# Fitting a minibinder to the helices of a DUF1772 protein

A helical surface that mixes oily and polar side chains poses an awkward chemical problem. Covering its leucines and aromatic rings releases water, which is usually rewarding, but covering its hydroxyls and amides takes away their hydrogen-bonding partners. A binder has to strike that balance at every position.

The target here is a DUF1772-domain-containing protein from Lithohypha guttulata, or possibly one domain of it.

Target sequence: MSTYLQRQSYPINPAIFPLLSTSATASLALYEYIFLNSLLKASQTQSQKYSSSVARTIALWWSQSLPSGLAVILSLGLTSLITGIRTIRAFPAGSTRRWVAVAGTLLATGHFAFAPRISKVIQGMAYAYERAGVWERKVDAMEAGKTEEQVAEEKALEGQREWLRVHFWRTLLTDLPALGCFGWLVFAS

The starting design is a 65-residue minibinder that meets the target with its first and second helices.

Starting sequence: SESEERKRRLLRSLAELVALSEGDPDLTAILVFQAAFVAQFEPDGPEAFKEFLRAVDEFRRELRR

Modelled complex:
Amino acid sequence: MSTYLQRQSYPINPAIFPLLSTSATASLALYEYIFLNSLLKASQTQSQKYSSSVARTIALWWSQSLPSGLAVILSLGLTSLITGIRTIRAFPAGSTRRWVAVAGTLLATGHFAFAPRISKVIQGMAYAYERAGVWERKVDAMEAGKTEEQVAEEKALEGQREWLRVHFWRTLLTDLPALGCFGWLVFAS
Amino acid sequence: SESEERKRRLLRSLAELVALSEGDPDLTAILVFQAAFVAQFEPDGPEAFKEFLRAVDEFRRELRR
Repeated sequence: MSTYLQRQSYPINPAIFPLLSTSATASLALYEYIFLNSLLKASQTQSQKYSSSVARTIALWWSQSLPSGLAVILSLGLTSLITGIRTIRAFPAGSTRRWVAVAGTLLATGHFAFAPRISKVIQGMAYAYERAGVWERKVDAMEAGKTEEQVAEEKALEGQREWLRVHFWRTLLTDLPALGCFGWLVFAS
Repeated sequence: SESEERKRRLLRSLAELVALSEGDPDLTAILVFQAAFVAQFEPDGPEAFKEFLRAVDEFRRELRR
């Protein structure tokens, strides 16, 4: 418990900064899951017209949101990395606090180990209705006895299922544990 | 451009989903929040959101037929 006079005499806990960036990452991840999972569930319980509307909305949302969403998540990741390294360096070698800071920093940046897989899934959804892949959609449709629009709808909905699956594990295995590490450094140590 | 056109199409798709989601207040709230978020960061945000609301009314009238 600090007194009013201690404000000028104590340094800021360096773990506050990666705590803020990992909190923002986790909050974004939870919102994305809630919104995108709600869309997918809606597509499973309604008429064909509703499912088609949901599939198109998914593709539009990803194509519209990807540039700004990528900028935000990369900025948060870079902030977590830089401030995480500074937090590591603030604690003595071999200390428990330093090892927790190392773990938190590795977990926060481990989010991006999922990037190759998740990037392919996103591109499949964002371009599901566009001219990119028109030949592939024609081949798929001919083999399955479906229209090109039906194939596009399936790619968007299946991509969303896969994205939510990968995102769930990414959040659980990286974003939330990283938040836990920096939360411990600020509040429990 | 192309970014503006995608935003307009997204807002119209969200409006259709809101109309189709009548009777599900949780889904409606999420869809409206997302539409407001998309519209609110536009230079013409209030006009974009008004167009979204008009589109919702249009789709609702179509569904009642």

All structures and binding effects described here come from computation, and none has been measured. Each variant carries two mutations in the binder and is compared with the best design so far.

## The glutamine beside the aromatic rings

The first variant combines E16K and Q34I, and it scores far below the starting design. Originally, the binder's E16 on helix 1 forms a hydrogen bond with the target's S53. Its Q34 on helix 2 forms one with the target's Y31 while resting against F35 and W61. Lysine reverses the charge at the first position, and isoleucine cannot hydrogen bond at the second. The variant has no reliably modelled binding position, so its contacts are unknown and either mutation could be responsible.

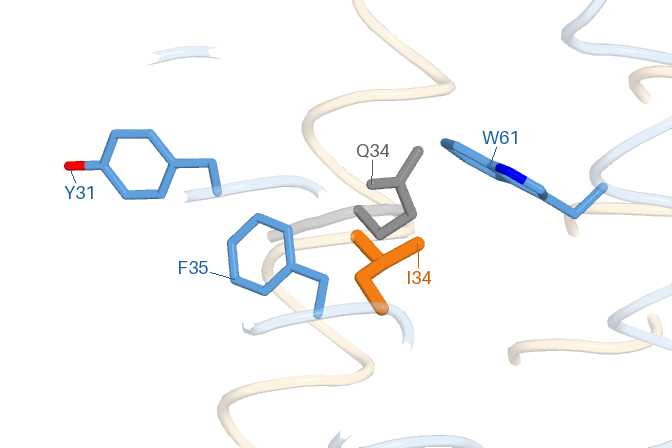
Q34I near the target's Y31, F35 and W61, with the old side chain in gray, the new one in orange and target residues in blue. Only one of the repeated predictions is pictured each time, with dashes for its possible hydrogen bonds; the text counts only contacts that most of the models share.

For L20F with Q34K, the predicted effect is strongly negative. Phenylalanine at the binder's position 20 extends the leucine's contact with the target's Y50 to K49 and S53. Lysine at 34 still lies against F35 and W61, but the hydrogen bond to Y31 is gone, as is one between the binder's S21 and the target's Y50. Trading a neutral amide for a charge in this sheltered spot may cost more than the added contact repays.

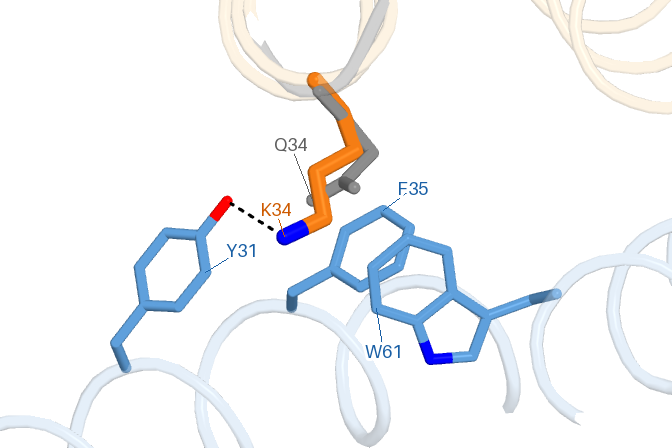
Q34K beside the target's Y31, F35 and W61.

## The leucines of helix 1

Pairing L10E with L20D is computed to be highly unfavorable. The binder's L10 normally nestles against the target's L60, W61 and Q64, while L20 covers Y50. Both become acids, and the model cannot settle on a bound arrangement. Carboxylates hold water tightly, so pressing them against these largely nonpolar surfaces is probably expensive.

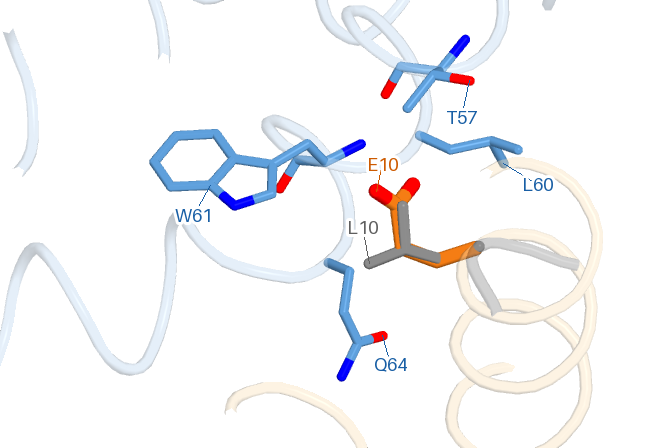
L10E with the target's T57, L60, W61 and Q64, shown with the variant laid onto the earlier design's pose.

L10D with L17D also scores far below the starting design. The binder's L17 sits centrally, touching the target's Y50, S53, V54 and T57. Aspartate is short, charged and poor at supporting a helix, so it is an unlikely substitute for either leucine. Again, no dependable complex emerges.

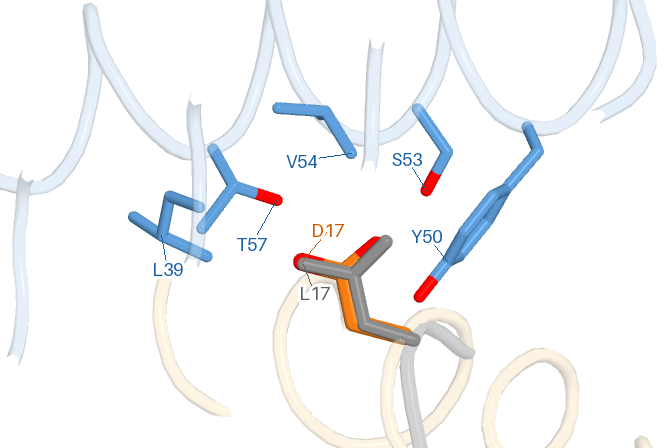
L17D with the target's L39, Y50, S53, V54 and T57, overlaid on the earlier design's pose.

The predicted effect of K7P with L10M is negative. Methionine at 10 keeps contact with the target's L60 and W61 and reaches T57, but gives up Q64. Proline at 7 only grazes Q64, where lysine had rested against it. The looser hold on Q64 may matter, and so may proline's tendency to disturb a helix, which leaves methionine's own effect unclear.

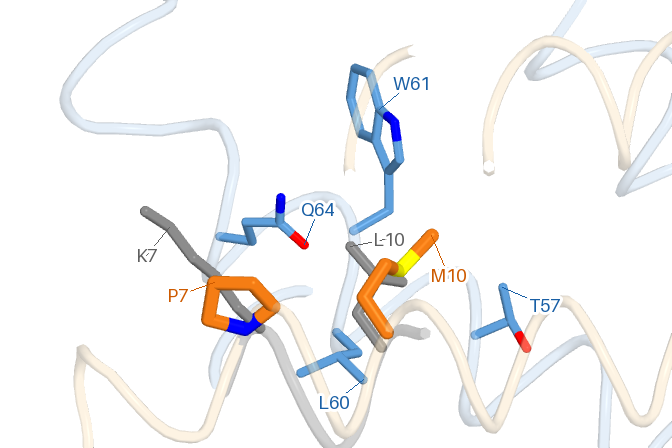
L10M and K7P near the target's T57, L60, W61 and Q64.

## Helix 2 and its neighbors on helix 1

S21A with L27F scores above the starting design. Leucine at the binder's position 27 touched the target's S38, whereas phenylalanine spreads across S38, L39, A42 and Y50. Alanine at 21 gives up the serine's hydrogen bond to Y50 and only brushes that residue. The ring's broader coverage is a plausible source of the gain, although neither mutation is tested alone. Both are carried forward in the new best design so far.

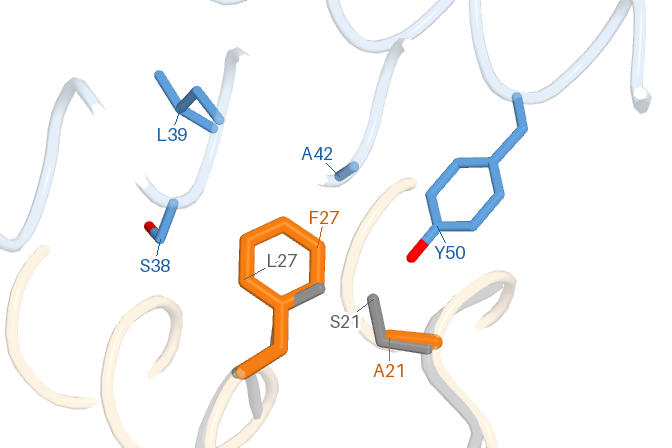
L27F and S21A beside the target's S38, L39, A42 and Y50.

The combination of D26T and Q34A is computed to be unfavorable. Neither residue at the binder's position 26 makes lasting contact with the target. Alanine at 34 still touches the target's F35, but loses W61 and the hydrogen bond to Y31. The binder's F37 now meets Y31, apparently without making up the difference. The contacts point toward the missing glutamine, though an indirect effect of D26T remains possible.

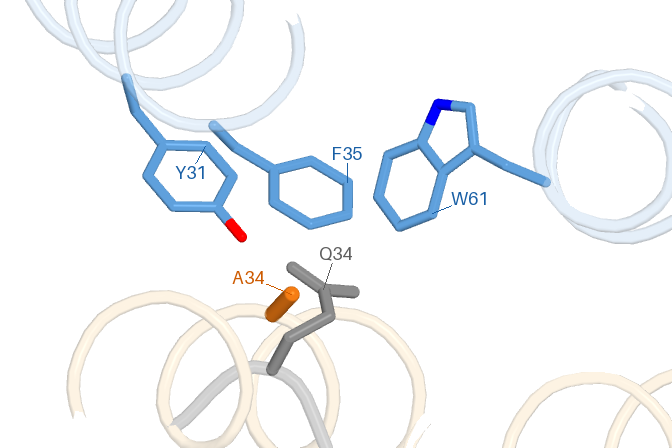
Q34A with the target's Y31, F35 and W61.

L17W with Q34L falls far below the best design so far, and its placement on the target is too uncertain to interpret. Tryptophan may be too bulky for the space the binder's L17 fills near the target's V54 and T57. Leucine at 34 is about as large as glutamine but cannot bond to the hydroxyl of the target's Y31. Keeping a contact hydrophobic, or making it so, is evidently no guarantee of a good fit.

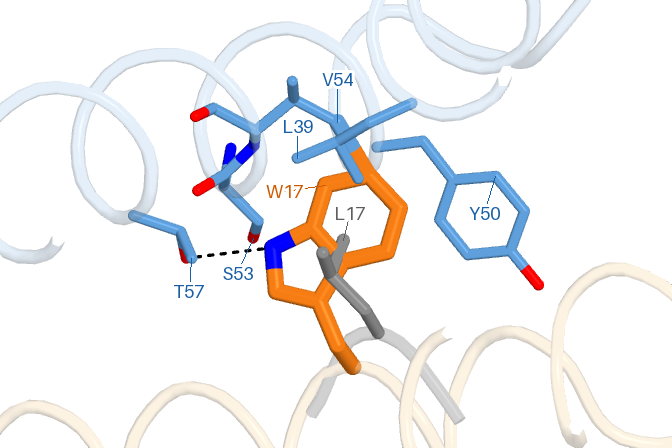
L17W among the target's L39, Y50, S53, V54 and T57.

L31K together with F33M has a large negative predicted effect. The binder's F33 had lain against the target's Y31, and the binder's L31 had only skimmed the target's L39. The variant yields no trustworthy complex. Methionine lacks the flat ring that suits a tyrosine neighbor, and lysine may upset packing within the binder, since the leucine it replaces does little at the interface.

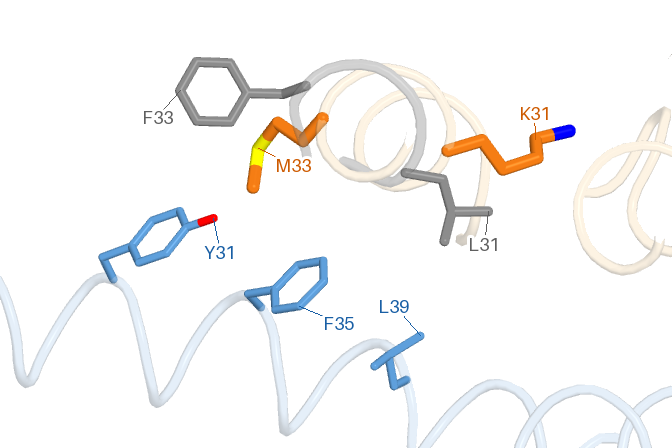
F33M and L31K near the target's Y31, F35 and L39.

## Along the target's S53 to L60 stretch

R9E with L17E is computed to be very unfavorable. The binder's R9 had leaned on the target's L60, and L17 had covered the patch around V54. No convincing bound structure forms with the glutamates. As with aspartate earlier, a charge at 17 probably suits this covered position poorly, while the charge reversal at 9 may add its own penalty.

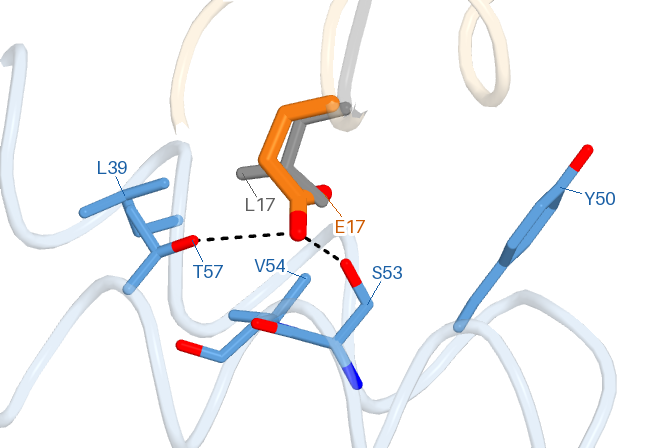
L17E among the target's L39, Y50, S53, V54 and T57.

Next comes R9H with L31E, which scores well below the best design so far and likewise cannot be placed reliably. Histidine lacks the long arm that arginine laid against the target's L60. This is also another charge at the binder's position 31, opposite in sign to the earlier lysine. Both results would fit a structural role for the leucine, though neither isolates it.

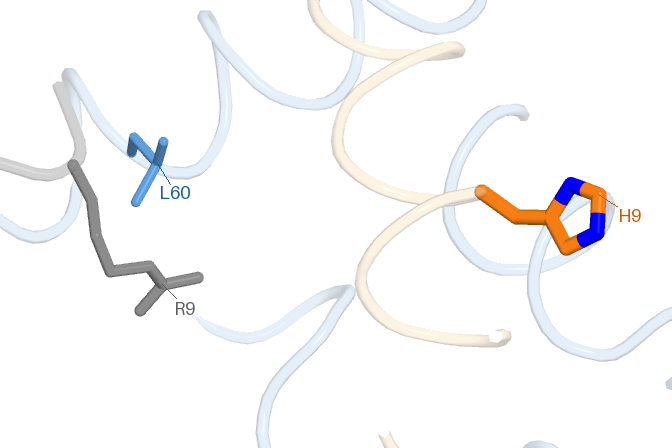
R9H beside the target's L60, with the variant superposed on the earlier design's pose.

The predicted effect of L14E with E16Y is sharply negative. In the best design so far, the binder's L14 lightly touches the target's F35 and T57, and E16 hydrogen bonds to S53. The mutations put a charge in place of the leucine and a bulky ring in place of the glutamate. With no credible bound model, the contacts cannot say which matters more.

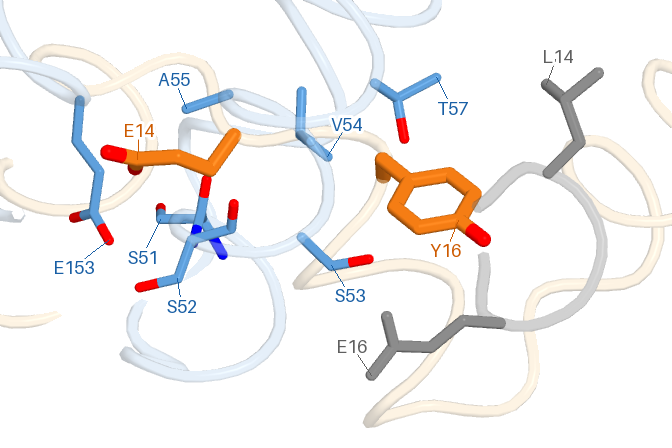
E16Y and L14E near target residues including S53, V54, T57 and E153, laid onto the earlier design's pose.

## The patch around the target's S38 and A42

R6N with F27E is computed to be strongly unfavorable. The binder's position 6 stays peripheral, with faint contacts shifting from the target's S63, Q64 and E130 to L60 and Q64. Glutamate at 27 forms hydrogen bonds to the target's S38 and Y50 and still touches A42, but loses L39. New hydrogen bonds do not ensure a better design, and these probably fail to repay the cost of pulling a carboxylate out of water and removing the ring.

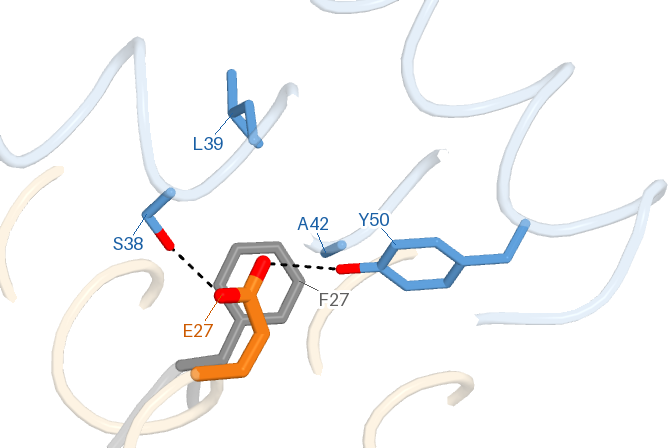
F27E with the target's S38, L39, A42 and Y50.

F27S with F33L also lands far below the best design so far. Serine at 27 makes only glancing contact with the target's A42 and Y50, leaving S38 and L39 behind. Leucine at 33 scarcely reaches the target's Y31. Both rings give way to smaller side chains, and the lost coverage likely explains the drop.

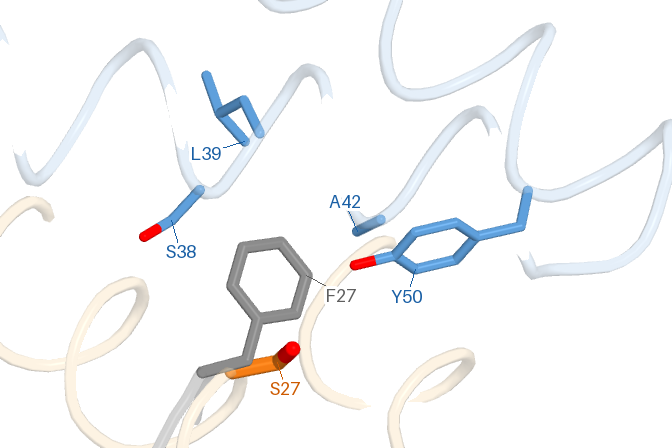
F27S with the target's S38, L39, A42 and Y50.

## Around the target's W61 and F35

L10F with L20M is computed to be favorable. Phenylalanine at 10 keeps the leucine's contacts with the target's L60, W61 and Q64 and adds T57. Methionine at 20 extends from the target's Y50 to K49 and S53. The binder's Q34 loses its contact with W61, but the wider coverage by uncharged side chains appears to outweigh that. Phenylalanine at 20 reached the same residues in a variant that fared poorly alongside Q34K, so reach alone does not settle the outcome. L10F and L20M share the credit, and both join the best design so far.

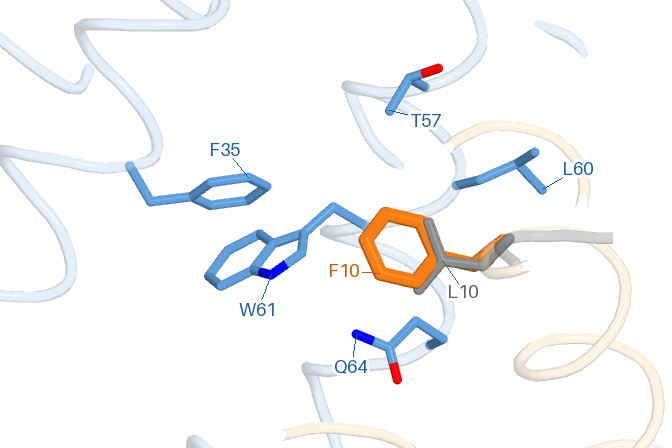
L10F among the target's F35, T57, L60, W61 and Q64.

K7R with I30R leaves the prediction essentially unchanged. Arginine at 7 touches the target's Q64 more lightly than lysine did. Arginine at 30 trades the isoleucine's contacts with the target's F35 and S38 for one with I34. Perhaps these positions are exposed enough for a long side chain to keep its charge in water. Neither mutation is kept.

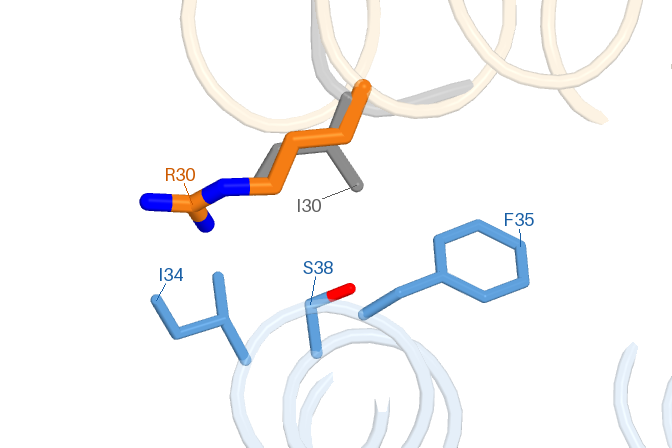
I30R near the target's I34, F35 and S38.

For F10R with E16Q, the predicted effect is heavily negative. The binder's F10 had covered the target's T57, L60, W61 and Q64, while E16 by now only brushed S53. The variant finds no well-defined place on the target. Arginine at 10 is the likelier cause, since the variants with acids there also fared badly, suggesting that this patch resists either charge.

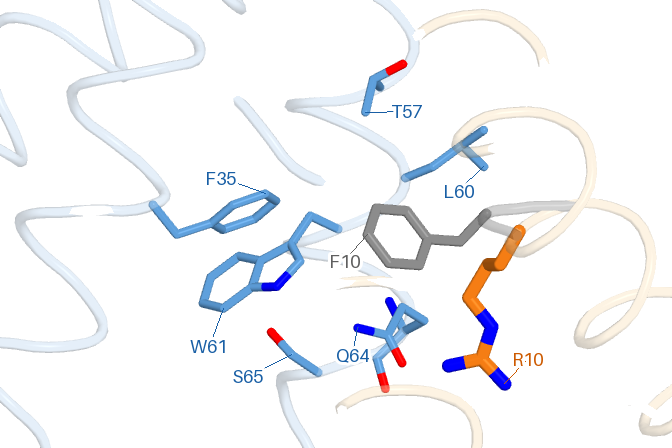
F10R with the target's F35, T57, L60, W61, Q64 and S65, overlaid on the earlier design's pose.

## The whole interface

The best design overall carries L10F, L20M, S21A and L27F. It scores far above the starting design, and its interface is predicted with confidence.

Final sequence: SESEERKRRFLRSLAELVAMAEGDPDFTAILVFQAAFVAQFEPDGPEAFKEFLRAVDEFRRELRR

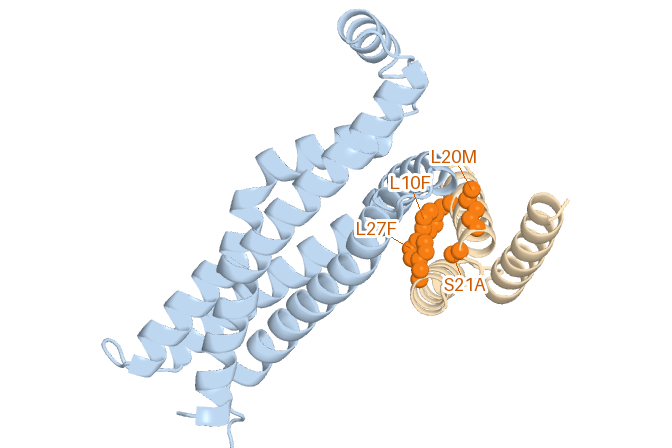
The final complex, with the target in pale blue, the binder in pale orange and side chains that differ from the start as orange spheres.

Because the mutations come in pairs, the preferences at single positions are inferences. On helix 1, the predictions favor phenylalanine at 10 against the target's L60 and W61, leucine at 17 against V54 and T57, and methionine at 20 over K49, Y50 and S53. In the final model, the binder's S13 also hydrogen bonds to the target's T57, and R9 forms a salt bridge with E130.

On helix 2, they favor phenylalanine at 27 over the target's S38, L39 and A42, with another at 33 against Y31. Glutamine at 34 supplies a hydrogen bond to that same tyrosine, and every variant that replaces it scores lower. Positions 7 and 30 appear to tolerate arginine.

The predictions argue against charges at the binder's positions 10, 14, 17, 20, 27, 31 and 34, against smaller side chains at 27 and 33, and against tryptophan at 17 or proline at 7. What they favor is broad, well-fitted nonpolar coverage, with a neutral hydrogen-bonding partner kept beside the target's Y31.